The target is a C_GCAxxG_C_C family protein from Myxococcales.

Target sequence: MTRDEKVRALREKARVLYEGKEVAHRSCGVALAETFGRDPRPYLTLRRGGLTGEGLCGAVLAGQLVLGELLGGDDFTAPAPPALREALERYRAAVAARLRTGGAESLVCNALVGRFPIFQSEERAAFCTDIAATVAEIVAEIAVDLGAEVEVTAMRPSTPLRG

Starting binder: SRERRERLIREQARRAVKYLEEDLPEYSREELAEAAFEYLKLFFRYNPDYSPENPIEKTLDLMSPRERRQFLRQMKAAVRQKLAER

Predicted starting complex, target first:
Amino acid sequence: MTRDEKVRALREKARVLYEGKEVAHRSCGVALAETFGRDPRPYLTLRRGGLTGEGLCGAVLAGQLVLGELLGGDDFTAPAPPALREALERYRAAVAARLRTGGAESLVCNALVGRFPIFQSEERAAFCTDIAATVAEIVAEIAVDLGAEVEVTAMRPSTPLRG
Amino acid sequence: SRERRERLIREQARRAVKYLEEDLPEYSREELAEAAFEYLKLFFRYNPDYSPENPIEKTLDLMSPRERRQFLRQMKAAVRQKLAER
Repeated sequence: MTRDEKVRALREKARVLYEGKEVAHRSCGVALAETFGRDPRPYLTLRRGGLTGEGLCGAVLAGQLVLGELLGGDDFTAPAPPALREALERYRAAVAARLRTGGAESLVCNALVGRFPIFQSEERAAFCTDIAATVAEIVAEIAVDLGAEVEVTAMRPSTPLRG
Repeated sequence: SRERRERLIREQARRAVKYLEEDLPEYSREELAEAAFEYLKLFFRYNPDYSPENPIEKTLDLMSPRERRQFLRQMKAAVRQKLAER
């Protein structure tokens, strides 16, 4: 797979996982975690800006966490690895330049989606789907360009959360 | 069974009319149910914590008071918007 093919595949995986039309819907953090082969369990807490919409966009937070998992190193008492520091600088800049926020005042979930009078609407779902896909694209580009091992894996129809 | 799921959601939409009719008296119960059905399809797609197998009254009882108020406010707004677009 070329760099560009891998990036497109990861973007598409995140889009499909969040959209919930071909497979069961994943919340924004879980969609990012599954896209990059990470354990989705801790990412569940990022749903709906921490449940109330008062926290940051779960997709944006998840992207940062994925970069940490891919580039973070093994010594958590040492300074962050140079690659992780570079990744986070690139991530911040790319999110600022490329994320389509609809003119929102911040990346707080409520600020992003407050422009929609009806939260459970096709337009709000499409807006958040685009955010999740864009974050996945940005993370994929940065991870590959900085030498992280990134693999495109199949999607599961659902993620078991209860037995 | 996508068809079974939609059938269940339609049943919940019919049951949901009682939460809508006082504030939207200009519409028939059938109109309210159809608009509510369209909203609840999206609600259950994007909110897996709740199942259309439960009566809508039970779904509301499972919600916190804050979530319940938000749900009812959002459903009414969605139904009003849908019916106004016709």

All structures and outcomes here come from computational prediction, and none has been confirmed by experiment.

## Mutant 1: Q74S and A77G

In the binder's fourth helix, Gln74 hydrogen-bonded to the backbone of target Phe119, and Ala77 grazed target Ile118. The mutant scored far below the starting design, and its position on the target could not be reliably modelled. Serine may be too short to reach Phe119, and glycine tends to weaken helices, so either could have been responsible.

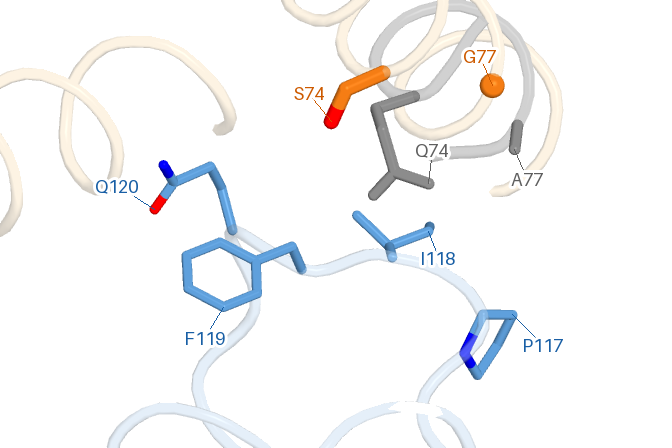
Q74S and A77G near target Pro117 to Gln120, with old side chains in gray, new ones in orange and target residues in blue. The close-ups each come from a single predicted structure, whose polar contacts are dashed; the discussion ignores those that don't recur across predictions.

## Mutant 2: R45Y and Q74N

Arg45, in the binder's second helix, brushed target Glu19, Gly20, Lys21, His25 and Glu122, while Gln74 made its bond to Phe119. The pair was predicted to be strongly deleterious, leaving no dependable binding mode. Tyrosine removed a positive charge near acidic residues and asparagine shortened the reach at 74, but their effects could not be separated.

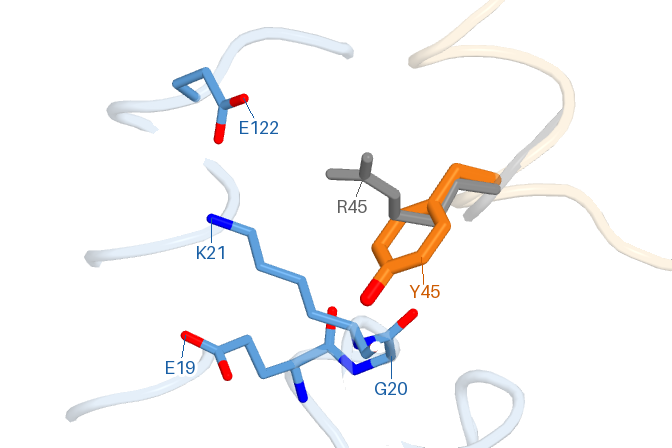
R45Y overlaid on the earlier pose, near target Glu19, Gly20, Lys21 and Glu122.

## Mutant 3: Y39K and Y46A

Both tyrosines belonged to the second helix. Tyr39 rested against target Gln120, while Tyr46 lay against target His25 and Ala125 and hydrogen-bonded to the Glu19 backbone. Replacing them was computed to be highly unfavorable. The complex became uncertain, plausibly from the loss of so much ring surface, and the starting design remained the best so far.

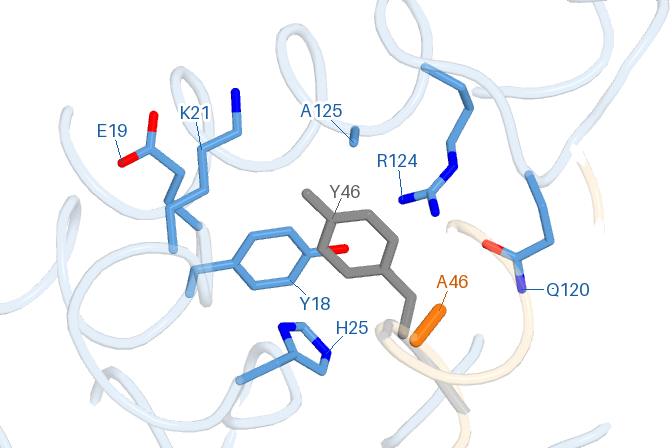
Y46A overlaid on the earlier pose, near target Glu19, His25, Arg124 and Ala125.

## Mutant 4: F43T and F44Y

In the same helix, Phe43 only skimmed target Gln120, and Phe44 had no consistent contact with the target. This mutant ranked higher and became the best design so far. The new residues were just as peripheral as the old, but binder Pro48 gained a contact with target Arg47. The contacts do not readily explain the improvement, which may have come indirectly from how the helix sat.

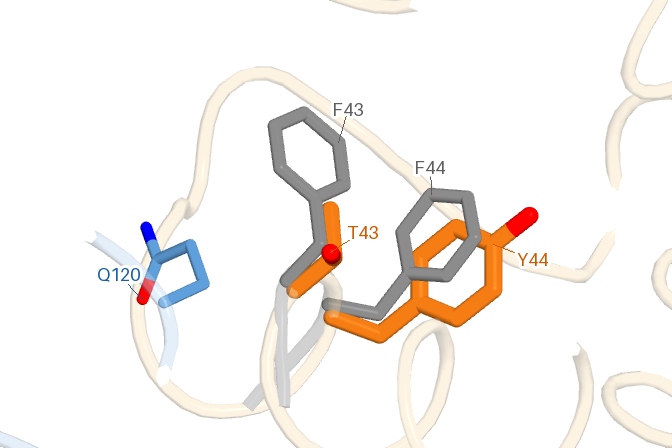
F43T and F44Y, shown with target Gln120.

## Mutant 5: N54D and Q74L

Binder Asn54 sat in a loop without a steady target partner. Gln74 now hydrogen-bonded to the backbones of target Pro117 and Phe119. The mutations were predicted to be beneficial, and both were carried forward.

Asp54 also made no steady contact, whereas Leu74 settled against Phe119 and the binder shifted. Salt bridges formed from binder Arg45 to target Glu122 and from binder Arg66 to target Glu54, and binder Asn47 hydrogen-bonded to target Arg47. Meanwhile, binder Tyr46 lost its bond to Glu19, Pro48 left Arg47, and Ala77 left Ile118. Leucine's greasy side chain suits a phenylalanine neighbor, which may explain the gain, though Asp54 could have contributed.

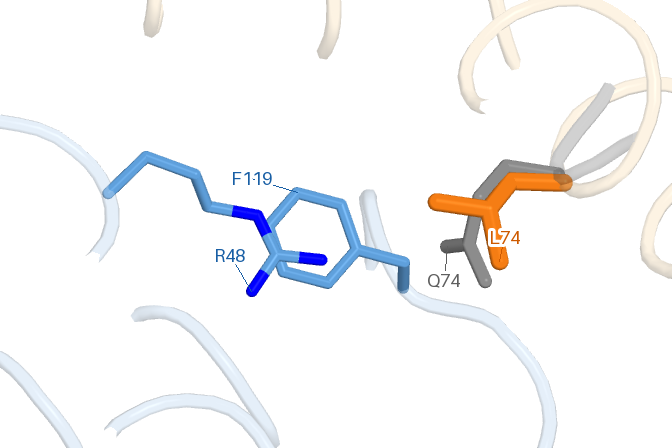
Q74L near target Arg48 and Phe119, with the old binder overlaid on the new pose.

## Mutant 6: Y46F

Binder Tyr46 still lay against target His25 and Ala125, and this mutation removed only its hydroxyl. The result ranked far lower than the best design so far, with no trustworthy placement on the target. Since the tyrosine no longer bonded to Glu19, a lost hydrogen bond was not an obvious cause. Perhaps this largely polar patch disfavors a wholly nonpolar ring.

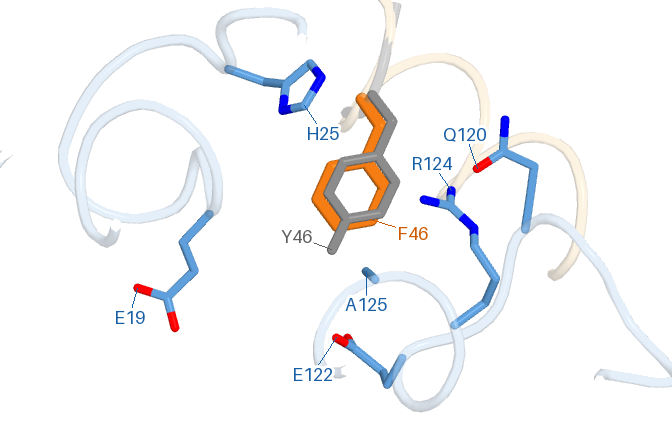
Y46F overlaid on the earlier pose, near target His25, Glu122, Arg124 and Ala125.

## Mutant 7: Y46Q

Here the same tyrosine, beside target His25 and Ala125, became a flexible amide. The mutation was predicted to stabilize the complex and joined the best design so far.

Gln46 kept the His25 contact and hydrogen-bonded to target Arg124. Next door, binder Arg45 gained a hydrogen bond to the Glu19 backbone and leaned against Gly20 and Lys21. Position 46 therefore seemed to need a polar tip, which tyrosine and glutamine have and phenylalanine and alanine lack. The slimmer glutamine may also have let Arg45 fit more closely.

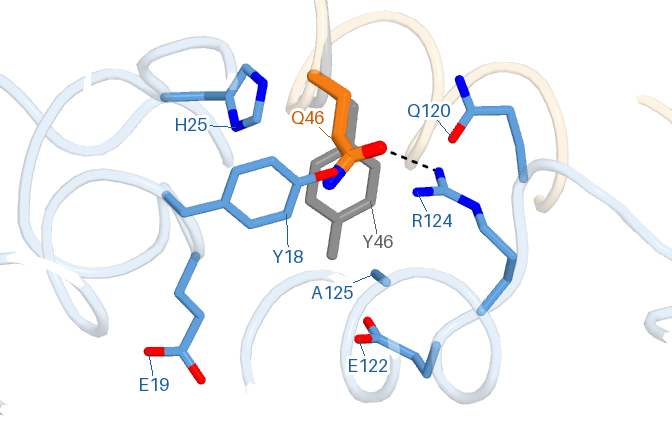
Y46Q near target Glu19, His25, Arg124 and Ala125.

## Mutant 8: Y39H and L42H

Binder Tyr39 now touched target Ile118 as well as Gln120. One helical turn along, Leu42 lay across target Gln120, Ser121 and Glu122. The double histidine mutant scored far below the best design so far and could not be placed with confidence. Histidine is smaller than tyrosine and more polar than leucine, so the fit may have suffered at either site.

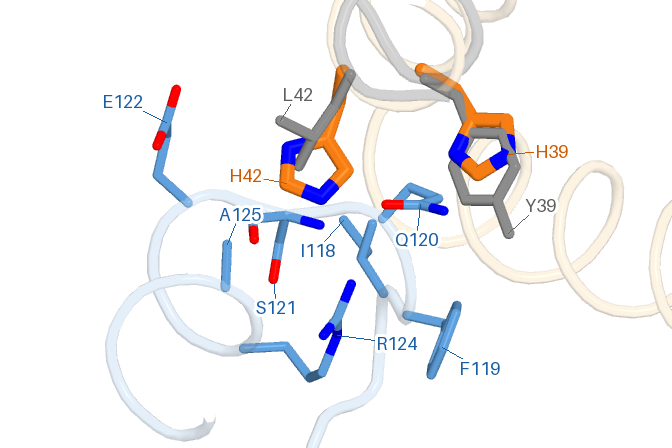
L42H and Y39H overlaid on the earlier pose, near target Ile118 to Glu122.

## Mutant 9: Y39E

This mutation exchanged the binder's ring beside target Ile118 and Gln120 for an acidic side chain. It was computed to be very unfavorable, and no reliable arrangement emerged. As a lone change, it showed that position 39 mattered in its own right, probably because a carboxylate is a poor cover for nonpolar Ile118.

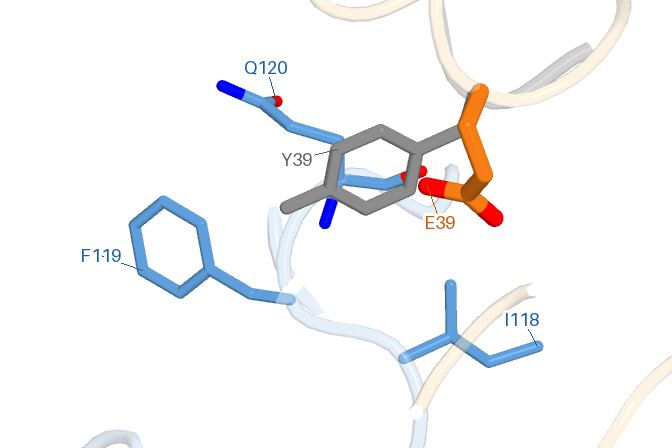
Y39E overlaid on the earlier pose, near target Ile118, Phe119 and Gln120.

## Mutant 10: R2M and R5E

In the binder's first helix, Arg2 touched target Gly163 and Arg5 touched Leu161, both in the target's C-terminal tail. These mutations were predicted to destabilize the complex severely, and the binding mode was left unresolved. Glutamate may have been a poor neighbor for Leu161, or the change in charge may have disturbed the binder's helix.

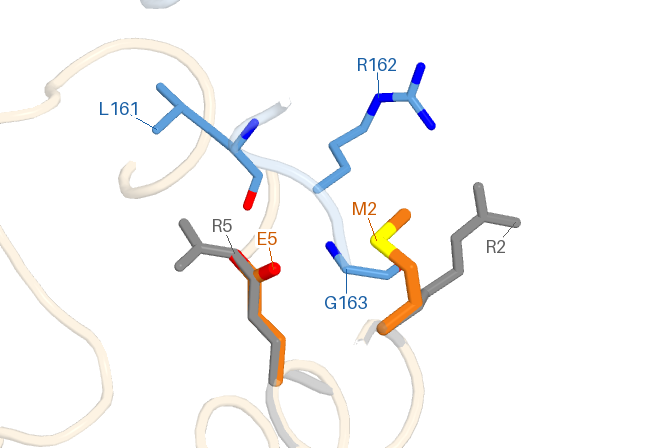
R2M and R5E overlaid on the earlier pose, near target Leu161, Arg162 and Gly163.

## Mutant 11: E6W and L42F

Binder Glu6, in the first helix, had no regular target contact, while Leu42 spanned target Gln120 to Glu122. This mutant ranked much lower, with no convincing docked structure. A rigid phenyl ring may not fit where leucine did, although the bulky tryptophan could also have been at fault.

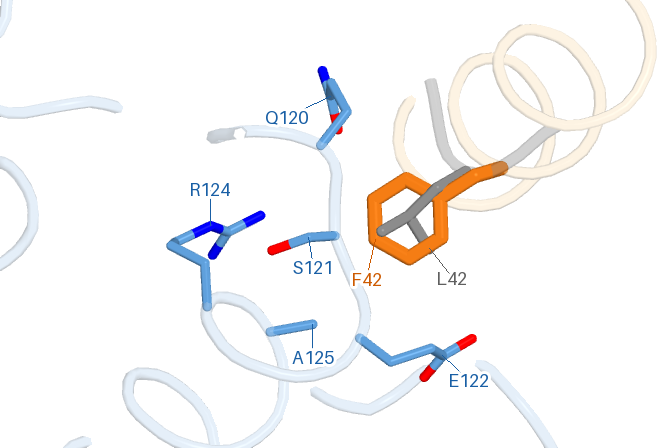
L42F near target Gln120, Ser121, Glu122, Arg124 and Ala125.

## Mutant 12: R2S and R5M

Binder Arg2 and Arg5, which touched target Gly163 and Leu161, became serine and methionine. The pair was predicted to be roughly neutral and was not carried forward. Neither new residue held a steady target contact, so the tail contacts appeared dispensable. Losing them was thus unlikely to be the whole explanation for mutant 10.

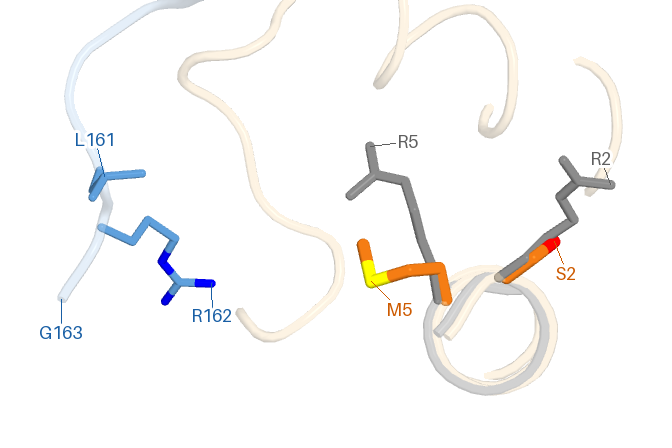
R5M and R2S near target Leu161, Arg162 and Gly163.

## Mutant 13: R5T and E6N

Binder Arg5 lay against target Leu161, and its neighbor Glu6 had no lasting partner on the target. The mutant scored well below the best design so far, by a large margin, and its placement was uncertain. Contacts alone do not account for this, since methionine had been tolerated at position 5. Threonine and asparagine both favor helices less than the residues they replaced, so the first helix may have weakened.

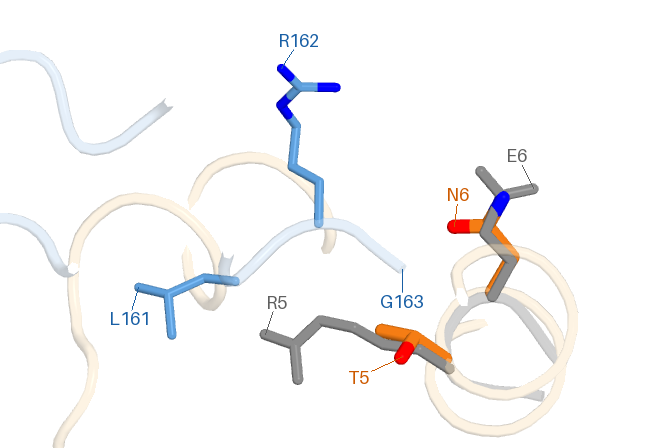
R5T and E6N overlaid on the earlier pose, near target Leu161, Arg162 and Gly163.

## Mutant 14: L42Q

Binder Leu42, lying over target Gln120, Ser121 and Glu122, became a polar residue of similar size. The prediction was strongly deleterious, and the complex could not be modelled with confidence. Although those target residues are polar, leucine probably fitted against their backbone and carbon atoms. A need for a compact, nonpolar side chain would also agree with the histidine and phenylalanine mutants.

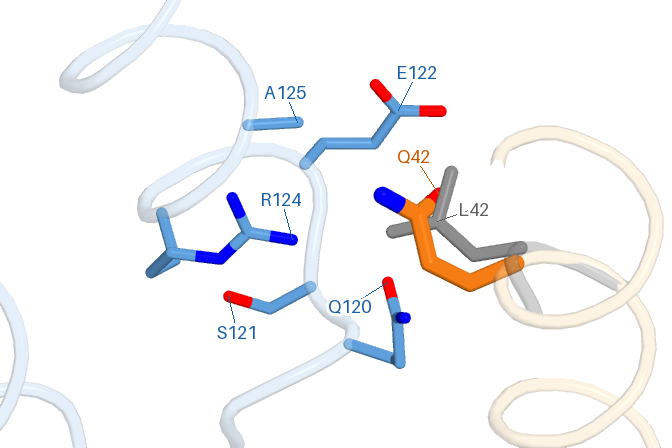
L42Q overlaid on the earlier pose, near target Gln120, Ser121 and Glu122.

## Mutant 15: Y39R

Binder Tyr39, against target Ile118 and Gln120, was replaced by a long, positively charged residue. This was computed to be highly unfavorable and gave no well-defined complex. With both charges faring badly as single mutations, the site seemed to prefer a broad, uncharged ring, a reading consistent with the earlier lysine and histidine mutants.

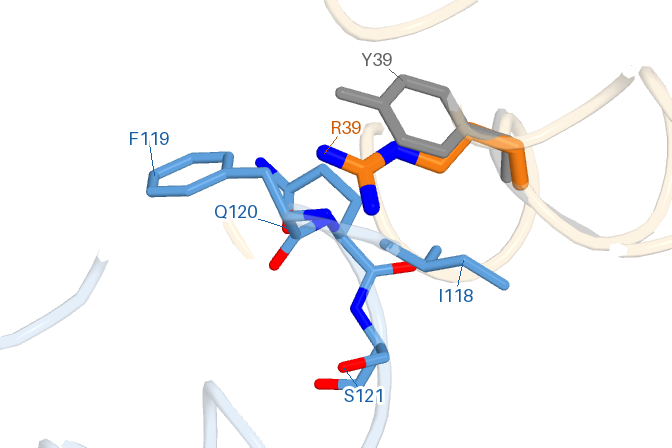
Y39R overlaid on the earlier pose, near target Ile118 to Ser121.

## What the target wants

The best design overall was mutant 7, carrying F43T, F44Y, Y46Q, N54D and Q74L. It ranked far higher than the start, and its interface was predicted with confidence.

Final binder: SRERRERLIREQARRAVKYLEEDLPEYSREELAEAAFEYLKLTYRQNPDYSPEDPIEKTLDLMSPRERRQFLRLMKAAVRQKLAER

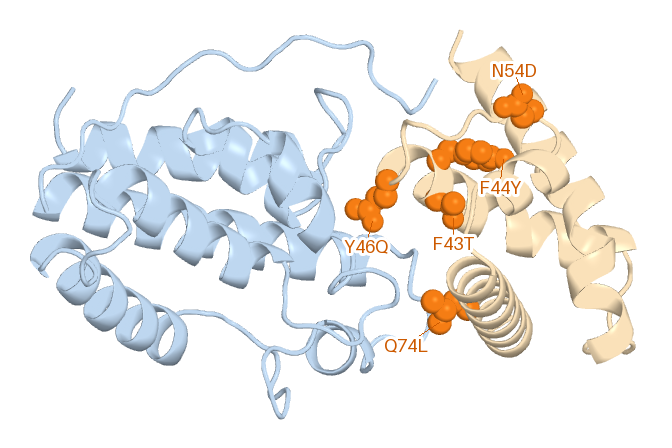
The final complex, with the target in pale blue, the binder in pale orange and side chains that differ from the start as orange spheres.

The predictions favored a binder that gripped the target's Pro117 to Glu122 stretch with two helices. From the second helix, they favored an aromatic tyrosine at 39 against Ile118 and Gln120, and a compact, nonpolar leucine at 42. From the fourth, they favored leucine at 74 against Phe119, though it was only tested alongside N54D. Binder Ala78 and Gln81 extended the coverage of Ile118 and Pro117.

Polar contacts surrounded this patch. Position 46 did best as glutamine, reaching target His25 and Arg124. Long, positively charged side chains at 45 and 66 paired with target Glu122 and Glu54, respectively, although neither was tested alone. Contacts with the target's tail seemed optional.

The predictions argued most clearly against a charge at 39, glutamine at 42 and phenylalanine at 46. On weaker evidence from paired mutations, they also disfavored rings at 42, short polar residues at 74, glutamate at 5, and residues likely to weaken the binder's helices.